# Reading a minibinder's interface, edit by edit

A tryptophan on one of the target's strands offers a binder both a broad ring and backbone for hydrogen bonding. The target is an N-acetyltransferase domain-containing protein, and its partner is an 82-residue minibinder. All structures and binding effects here are predicted by computation, not measured in a laboratory.

Target sequence: MDVRLEPWSEFALDLLRRINTPRMRRHVGGPEPEDLLLARHRRYLEMPAAGRGCMFAVLLGGEMVGSIAYHRRDWQGEQIYETGWNVLPAYQGRGVAVAAGTALIATVRELARRPGAPHSLHAFPSVENASSNALCRRLGFDLRGPCDFEYPPGSGLVMRSNDWHIDLTGPG

Starting binder: MTKEEVEKEIEKLGKTIYALALKYILKNYKEAPSAEEFFNEFAKKYIQPLFSGASSSFQAEELYEDAKKYFLRKLKEIIEND

Predicted structure:
Amino acid sequence: MDVRLEPWSEFALDLLRRINTPRMRRHVGGPEPEDLLLARHRRYLEMPAAGRGCMFAVLLGGEMVGSIAYHRRDWQGEQIYETGWNVLPAYQGRGVAVAAGTALIATVRELARRPGAPHSLHAFPSVENASSNALCRRLGFDLRGPCDFEYPPGSGLVMRSNDWHIDLTGPG
Amino acid sequence: MTKEEVEKEIEKLGKTIYALALKYILKNYKEAPSAEEFFNEFAKKYIQPLFSGASSSFQAEELYEDAKKYFLRKLKEIIEND
């Protein structure tokens, strides 16, 4: 399978526009409004300079079929890497997410060799996201248990997640 | 509830916001809710269900912030366009 991760760049906007069509987005309510698409592009472009992590375009044969990221965050008193992904519905169930996740884990293991880098990679899929929880298991994450995320803080809008964990200090 | 269903409900809410905005503006009440408070009441019904498809805490934050941005833009457009 020809799945490749490319760090988000100025050229990723062209890729977003190519898939932001009635045909490609027919299962998700149609094309995204341009201002929201541009705002998302800028957020992803700025991640590395902000020290927060990196968004990658997931490419299959040169076409963007999803995205995957790592970002640094505080979790239970420690700095960690968190990963999250999105594969377009038309490309789900085809091994794309496994290939992208495998590549991301390899990338983060290399980053973790640097002094001061986080020692763990986590994923926090909603407990209701069966496919993402199955993916975590297939990628070799260990399940630590349920946890809650509230956004914004104090709002009462809560996502109940599973805390999946990989220790980055071991051999890859 | 699918993402398409939530997007359609957000669009329907945008069409309704005009009538609500006129009601609050015309009444000139001290207790009129802010646009953000207005959004948060609807987020419990329409945005929180989207969290079930999220793979990360970051996706939940994006879903909330993108929905809020869309909601506030539609409110502004409705008020300005009558």
């Amino acid at each position: 399978m020809d799945v490749r991760l490319e760090p988000w760049s100025e050229f990723a906007l062209d890729l977003l526009r190519r898939i932001n069509t009635p045909r490609m987005r027919r299962h998700v309510g149609g094309p995204e409004p341009e201002d929201l698409l541009l705002a998302r592009h800028r957020r992803y472009l700025e991640m590395p300079a902000a020290g927060r992590g990196c968004m990658f375009a997931v490419l299959l044969g040169g076409e963007m079929v999803g995205s995957i990221a790592y970002h640094r965050r505080d979790w239970q008193g420690e700095q960690i890497y968190e990963t999250g992904w999105n594969v377009l519905p038309a490309y789900q169930g085809r091994g794309v997410a496994v290939a992208a996740g495998t590549a991301l884990i390899a990338t983060v293991r290399e980053l973790a060799r640097r002094p001061g880098a986080p020692h763990s990679l986590h994923a926090f899929p909603s407990v209701e996201n069966a496919s993402s929880n199955a993916l975590c298991r297939r990628l070799g994450f260990d399940l630590r248990g349920p946890c809650d995320f509230e956004y914004p803080p104090g709002s009462g809008l809560v996502m109940r997640s599973n805390d999946w964990h990989i220790d980055l200090t071991g051999p890859g | 509830m699918t993402k398409e269903e939530v997007e359609k409900e957000i669009e329907k809410l945008g069409k309704t916001i005009y009538a609500l905005a006129l009601k609050y503006i015309l009444k000139n009440y001290k207790e009129a809710p802010s646009a953000e408070e207005f959004f948060n009441e609807f987020a419990k019904k329409y945005i929180q269900p989207l969290f079930s498809g999220a793979s990360s805490s970051f996706q939940a934050e994006e879903l909330y912030e993108d929905a809020k941005k869309y909601f506030l833009r539609k409110l502004k457009e409705i008020i300005e366009n009558d």

Edits always refer to the binder. Each design is built on and compared with the running best, initially the starting binder.

## Design 1

Binder Tyr64 rests on target Pro152 and Leu157, while Lys69 touches target Leu36 near the like-charged Arg43. What do p.Tyr64Leu and p.Lys69Tyr do?

Prediction: Binding stays about the same, and the starting binder is kept. Tyr69 packs on target Pro33, Asp35 and Leu36 and hydrogen-bonds to Asp35, but Leu64 loses Pro152. Gain and loss may cancel.

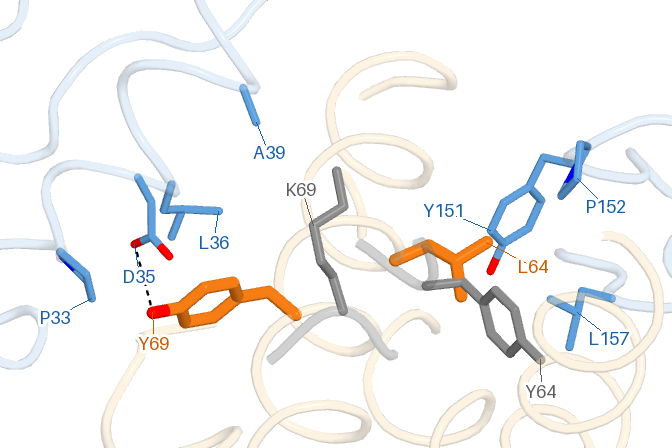
Edits p.Tyr64Leu and p.Lys69Tyr near target Asp35, Leu36 and Leu157, with old side chains gray, new ones orange and target residues blue. Dashes in these pictures mark polar contacts in a single prediction; the text goes by what most predictions agree on, which may be fewer bonds.

## Design 2

What if p.Tyr64Trp enlarges the ring against target Pro152 and Leu157, while p.Glu65Met replaces a residue without steady target contact?

Prediction: This design is expected to be a weaker binder. Its placement on the target is uncertain, so contacts cannot explain why.

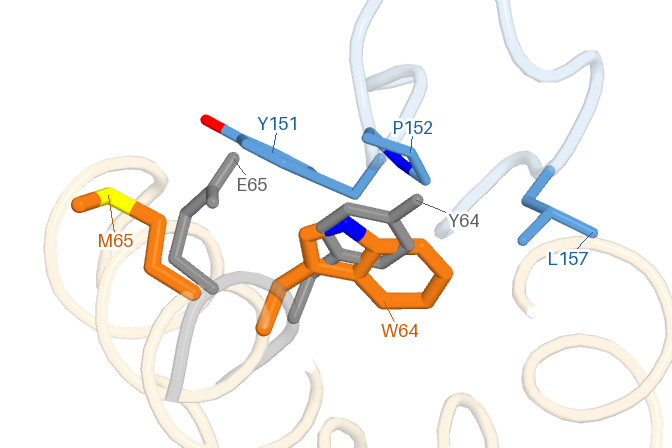
Edits p.Tyr64Trp and p.Glu65Met with target Tyr151, Pro152 and Leu157.

## Design 3

Binder Phe58 packs on target Tyr44 and His71, and binder Tyr70 on target Leu36. How do the smaller, polar p.Phe58Asn and p.Tyr70Thr fare?

Prediction: The pair makes a poorer predicted binder, with no reliable pose. Losing aromatic surface is a plausible cause, though neither edit can be singled out.

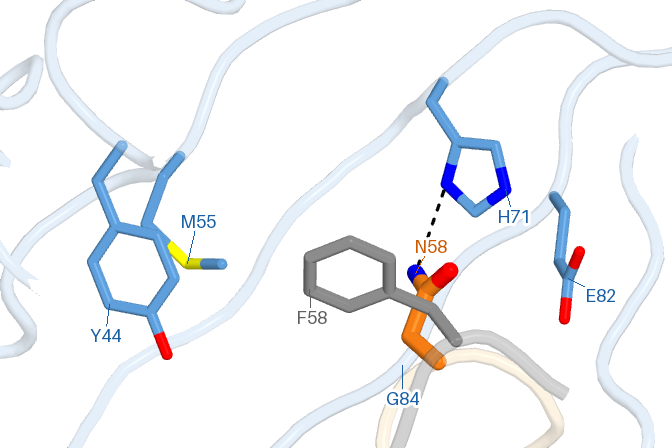
Edit p.Phe58Asn with target Tyr44, Met55 and His71.

## Design 4

Asp66, in the binder's fourth helix, forms a salt bridge with target Arg43. What follows from p.Asp66Leu?

Prediction: The design is predicted to bind far better and becomes the running best. Leu66 packs on target Arg40, whose long side chain offers nonpolar surface. Binder Thr16 and Ile17 also gain contacts with target Gly30 and Gly29, so the benefit may partly reflect a wider adjustment.

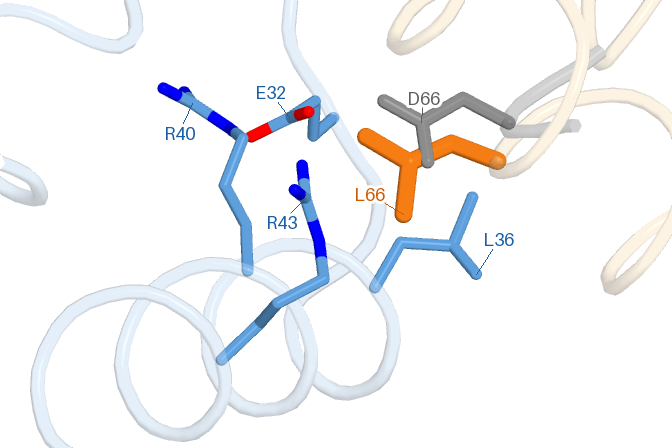
Edit p.Asp66Leu with target Glu32, Leu36, Arg40 and Arg43.

## Design 5

Binder Tyr18 lies against target Glu32, Pro33 and Leu36, and Phe58 against target Tyr44, Met55 and His71. What comes of p.Tyr18Arg with p.Phe58Trp?

Prediction: A much weaker binder is expected. Arg18 hydrogen-bonds to the target loop's backbone but loses Glu32 and Leu36, while Trp58 shifts to target Ala69, Glu82 and Gly84. Binder Ile17 lets go of target Gly29, suggesting that the larger side chains disturb the fit.

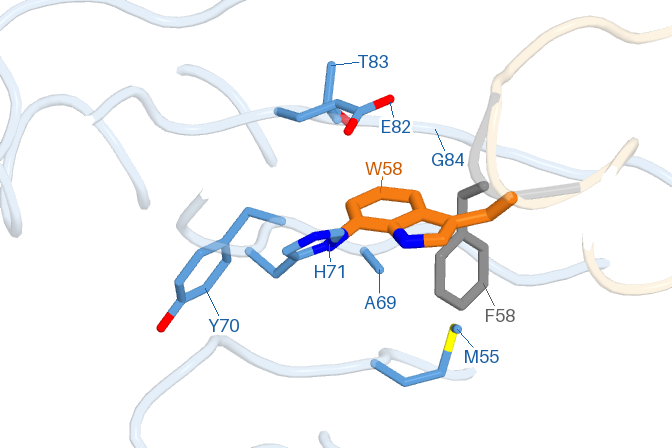
Edit p.Phe58Trp with target Met55, Ala69, His71, Glu82 and Gly84.

## Design 6

Binder Leu66 touches target Arg40, and Lys69 touches target Leu36. What happens when p.Leu66Asp restores the aspartate alongside p.Lys69Val?

Prediction: This design is predicted to bind better, and takes over as the running best. Asp66 forms salt bridges with target Arg40 and Arg43, despite nearby Glu32; Val69 only grazes Leu36.

Val69 is now the sole difference from the start, so that edit earns the gain over the starting binder. Removing a positive charge near Arg43 may help, although design 1 also removed it, alongside another edit, without net benefit.

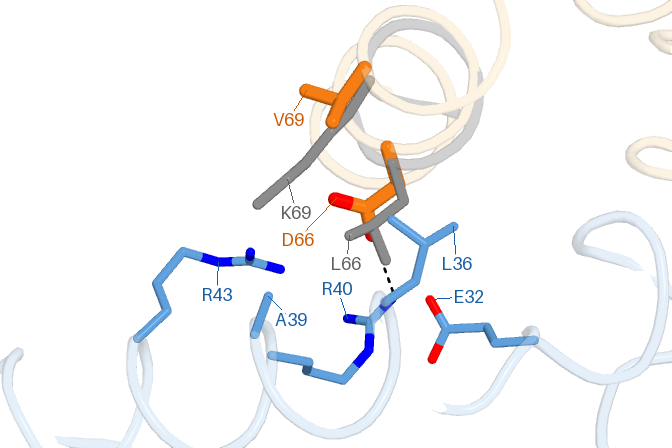
Edits p.Leu66Asp and p.Lys69Val with target Glu32, Leu36, Arg40 and Arg43.

## Design 7

Binder Ser57 hydrogen-bonds to target Arg73, Glu82 and Phe124 and touches Phe149; Tyr18 covers target Glu32, Pro33 and Leu36. How does p.Ser57Leu with p.Tyr18His compare?

Prediction: Little changes in predicted binding, so design 6 stays. Leu57 packs against target Arg73, Trp75, Glu82, Phe124 and Phe149, perhaps offsetting the serine's lost bonds. His18 loses target Leu36 but bonds to the backbone of Pro31.

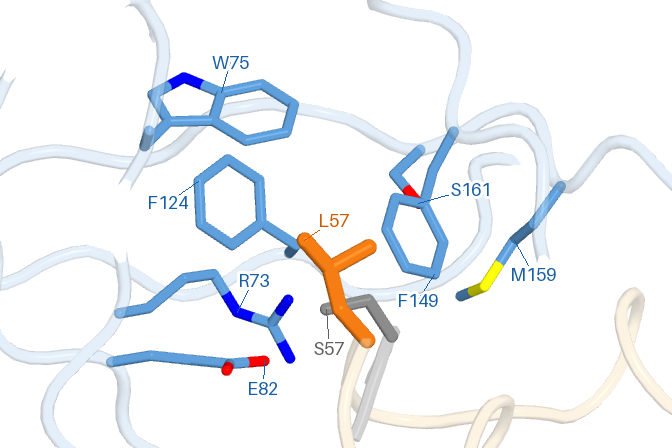
Edit p.Ser57Leu with target Arg73, Trp75, Glu82, Phe124 and Phe149.

## Design 8

Binder Leu13 touches target Pro33, and Ser55 hydrogen-bonds to the backbone of target Trp85. What is the effect of p.Leu13Val and p.Ser55Thr?

Prediction: Together they give a far poorer predicted binder. Thr55 keeps the bond and adds contacts, but the shorter Val13 loses Pro33. Binder residues 59, 61 and 65 also lose contacts, so the cost may be widely spread.

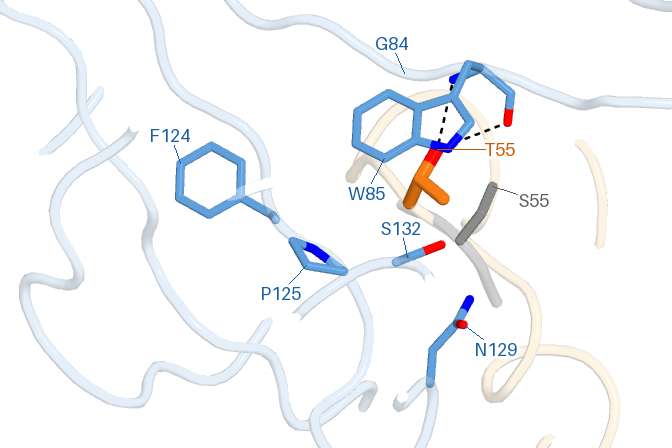
Edit p.Ser55Thr with target Trp85, Phe124 and Asn129.

## Design 9

Binder Phe58 packs on target His71. What does the added hydroxyl of p.Phe58Tyr do?

Prediction: Expected binding is roughly unchanged, and the edit is not kept. The ring still meets His71, and the hydroxyl apparently finds no partner.

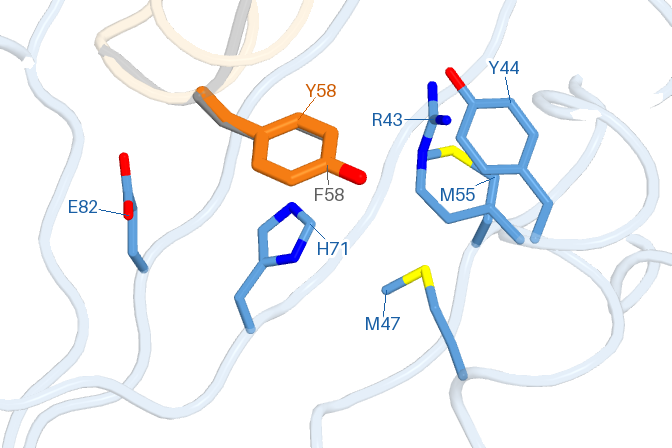
Edit p.Phe58Tyr with target Tyr44, Met55 and His71.

## Design 10

Binder Thr16 touches target Gly30, and Tyr18 meets target Glu32, Pro33 and Leu36. Where do p.Thr16Trp and p.Tyr18Phe lead?

Prediction: The design is predicted to bind much worse. Neither new residue holds steady contact. Tryptophan may be too bulky beside the target loop, but the lost hydroxyl at 18 could also matter.

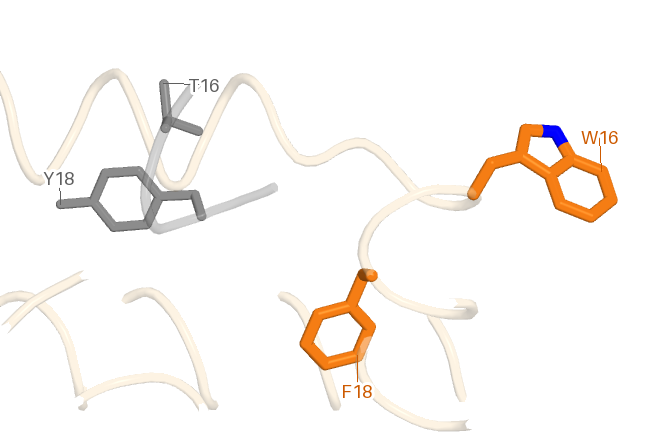
Edits p.Thr16Trp and p.Tyr18Phe, with the old binder overlaid on the new pose and no target residue near enough to draw.

## Design 11

Binder Ile17 packs on target Gly29 and shares a backbone hydrogen bond with it; Glu65 packs on and bonds to target Tyr151. What about p.Ile17Leu with p.Glu65Trp?

Prediction: This is expected to be a far weaker binder. Leu17 loses its hold, and Trp65 merely brushes target Arg43. Either edit could have unseated the binder.

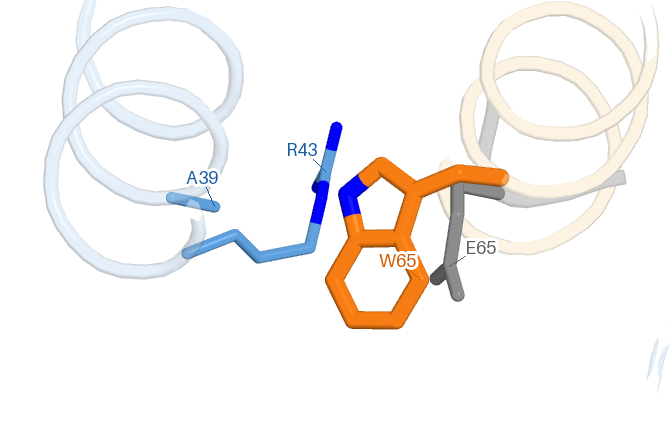
Edit p.Glu65Trp with target Ala39 and Arg43, the old binder overlaid on the new pose.

## Design 12

How does p.Thr16Ser, which removes a methyl group from the binder residue touching target Gly30, turn out?

Prediction: It is a comparable predicted binder, leaving design 6 in place. Ser16 touches target Gly30 and Pro31, so the methyl seems dispensable.

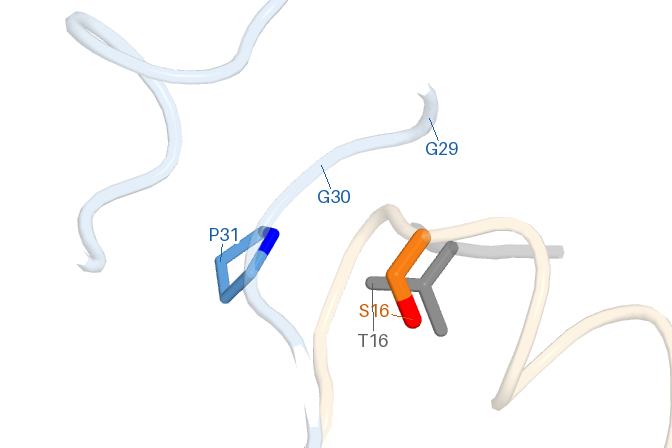
Edit p.Thr16Ser with target Gly29, Gly30 and Pro31.

## Design 13

Binder Gln59 packs on target Val28. What happens when p.Gln59Asn shortens it by one carbon?

Prediction: The design is predicted to bind far worse, and its pose is uncertain. Glutamine's reach may matter, but there are no dependable contacts to confirm this.

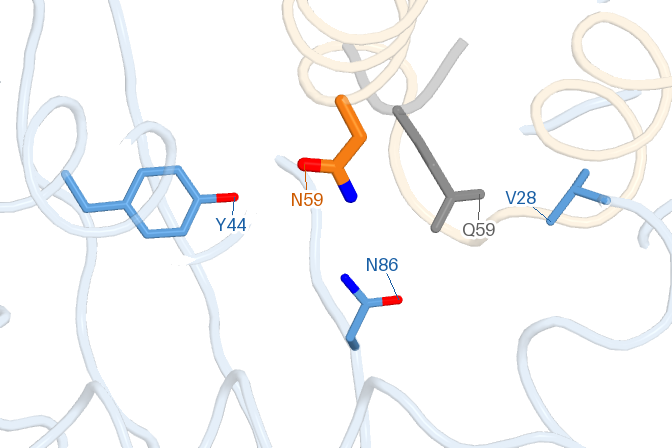
Edit p.Gln59Asn with target Val28, Tyr44 and Asn86.

## Design 14

Binder Glu62 forms salt bridges with target Arg40 and Arg43, and packs on and hydrogen-bonds to Tyr44. What does p.Glu62Lys bring?

Prediction: Charge reversal yields a much poorer predicted binder. Lys62 loses those interactions and scarcely reaches Arg43, probably because the arginines repel it.

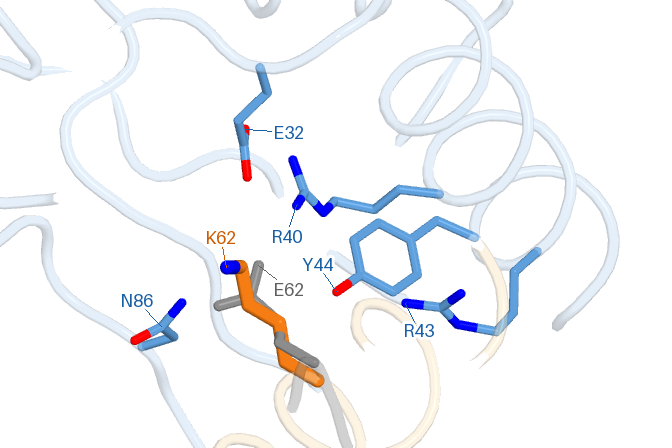
Edit p.Glu62Lys with target Arg40, Arg43 and Tyr44, the old binder overlaid on the new pose.

## Design 15

Binder Ser55 bonds to the backbone of target Trp85, and Leu63 touches target Val28. How do p.Ser55Asn and p.Leu63Ile fare?

Prediction: The design should bind about as well, and neither edit is carried forward. Both interactions survive, presumably because each replacement offers similar chemistry.

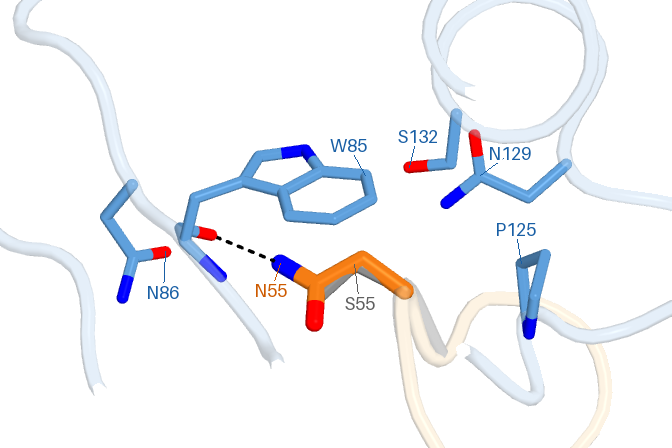
Edit p.Ser55Asn with target Trp85, Asn86 and Asn129.

## Design 16

Binder Phe58 rests on target His71, while Glu61 forms a salt bridge with target Arg73 and touches Tyr151. What results from p.Phe58Gln and p.Glu61Tyr?

Prediction: A far weaker binder is expected. Gln58 hydrogen-bonds to target Tyr44 and His71, and Tyr61 bonds to Glu82 and packs on His71, Phe149 and Tyr151. These gains seem not to repay the lost salt bridge and the contacts lost by binder residues 13, 16 and 17.

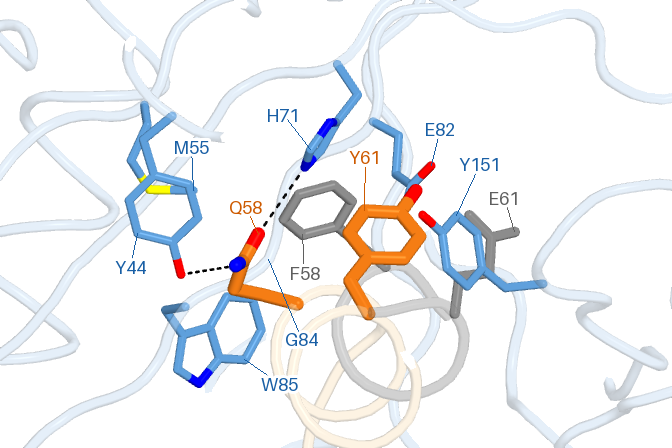
Edits p.Phe58Gln and p.Glu61Tyr with target Tyr44, His71, Glu82 and Tyr151.

## Design 17

Binder Ser57 bonds to target Arg73, Glu82 and Phe124 and touches Phe149, whereas Ala67 has no steady target contact. What do p.Ser57Met and p.Ala67Thr do?

Prediction: This is expected to be a stronger binder, and it becomes the running best. Met57 packs among target Arg73, Trp75, Phe124 and Phe149, while Thr67 makes no lasting contact. Flexible methionine may suit this aromatic patch better than design 7's leucine, but neither was tested alone.

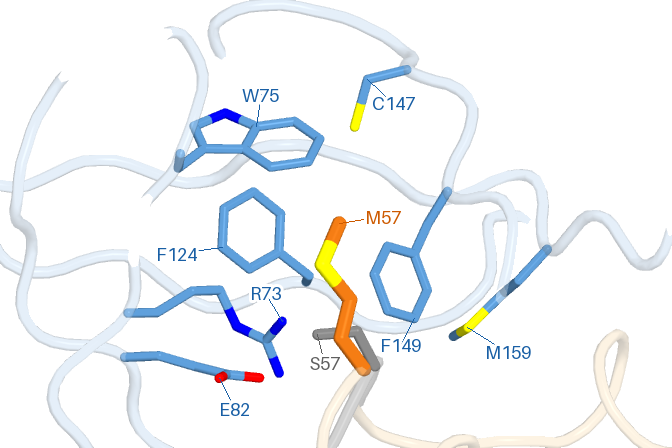
Edit p.Ser57Met with target Arg73, Trp75, Phe124 and Phe149.

## What the target wants

Design 17 is the overall best, carrying p.Ser57Met, p.Ala67Thr and p.Lys69Val. It is predicted to bind far better than the start, with a confidently modelled interface.

Final binder: MTKEEVEKEIEKLGKTIYALALKYILKNYKEAPSAEEFFNEFAKKYIQPLFSGASSMFQAEELYEDTKVYFLRKLKEIIEND

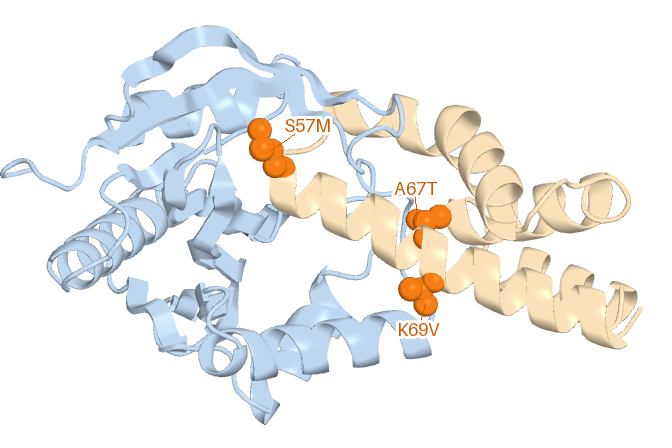
The final complex, target pale blue and binder pale orange, with side chains changed from the start as orange spheres.

The predictions favor an interface centered on the binder's fourth helix. Glu62 supplies negative charge to target Arg40 and Arg43, joined by Asp66, although leucine also serves there. Position 69 does better with valine than lysine, and 59 with glutamine than asparagine. Phenylalanine or tyrosine suits 58 against target His71. More tentatively, methionine suits 57 and glutamate 61.

On the flanks, binder Leu13, a small residue at 16, Ile17 and Tyr18 hold the target's Gly29 to Pro33 loop, while Phe51 and Tyr64 pack on target Leu157. The predictions argue against positive charge at 62 and shortening 59. Tryptophan at 16, 58, 64 or 65 also warrants caution, though it was only ever tried alongside another edit.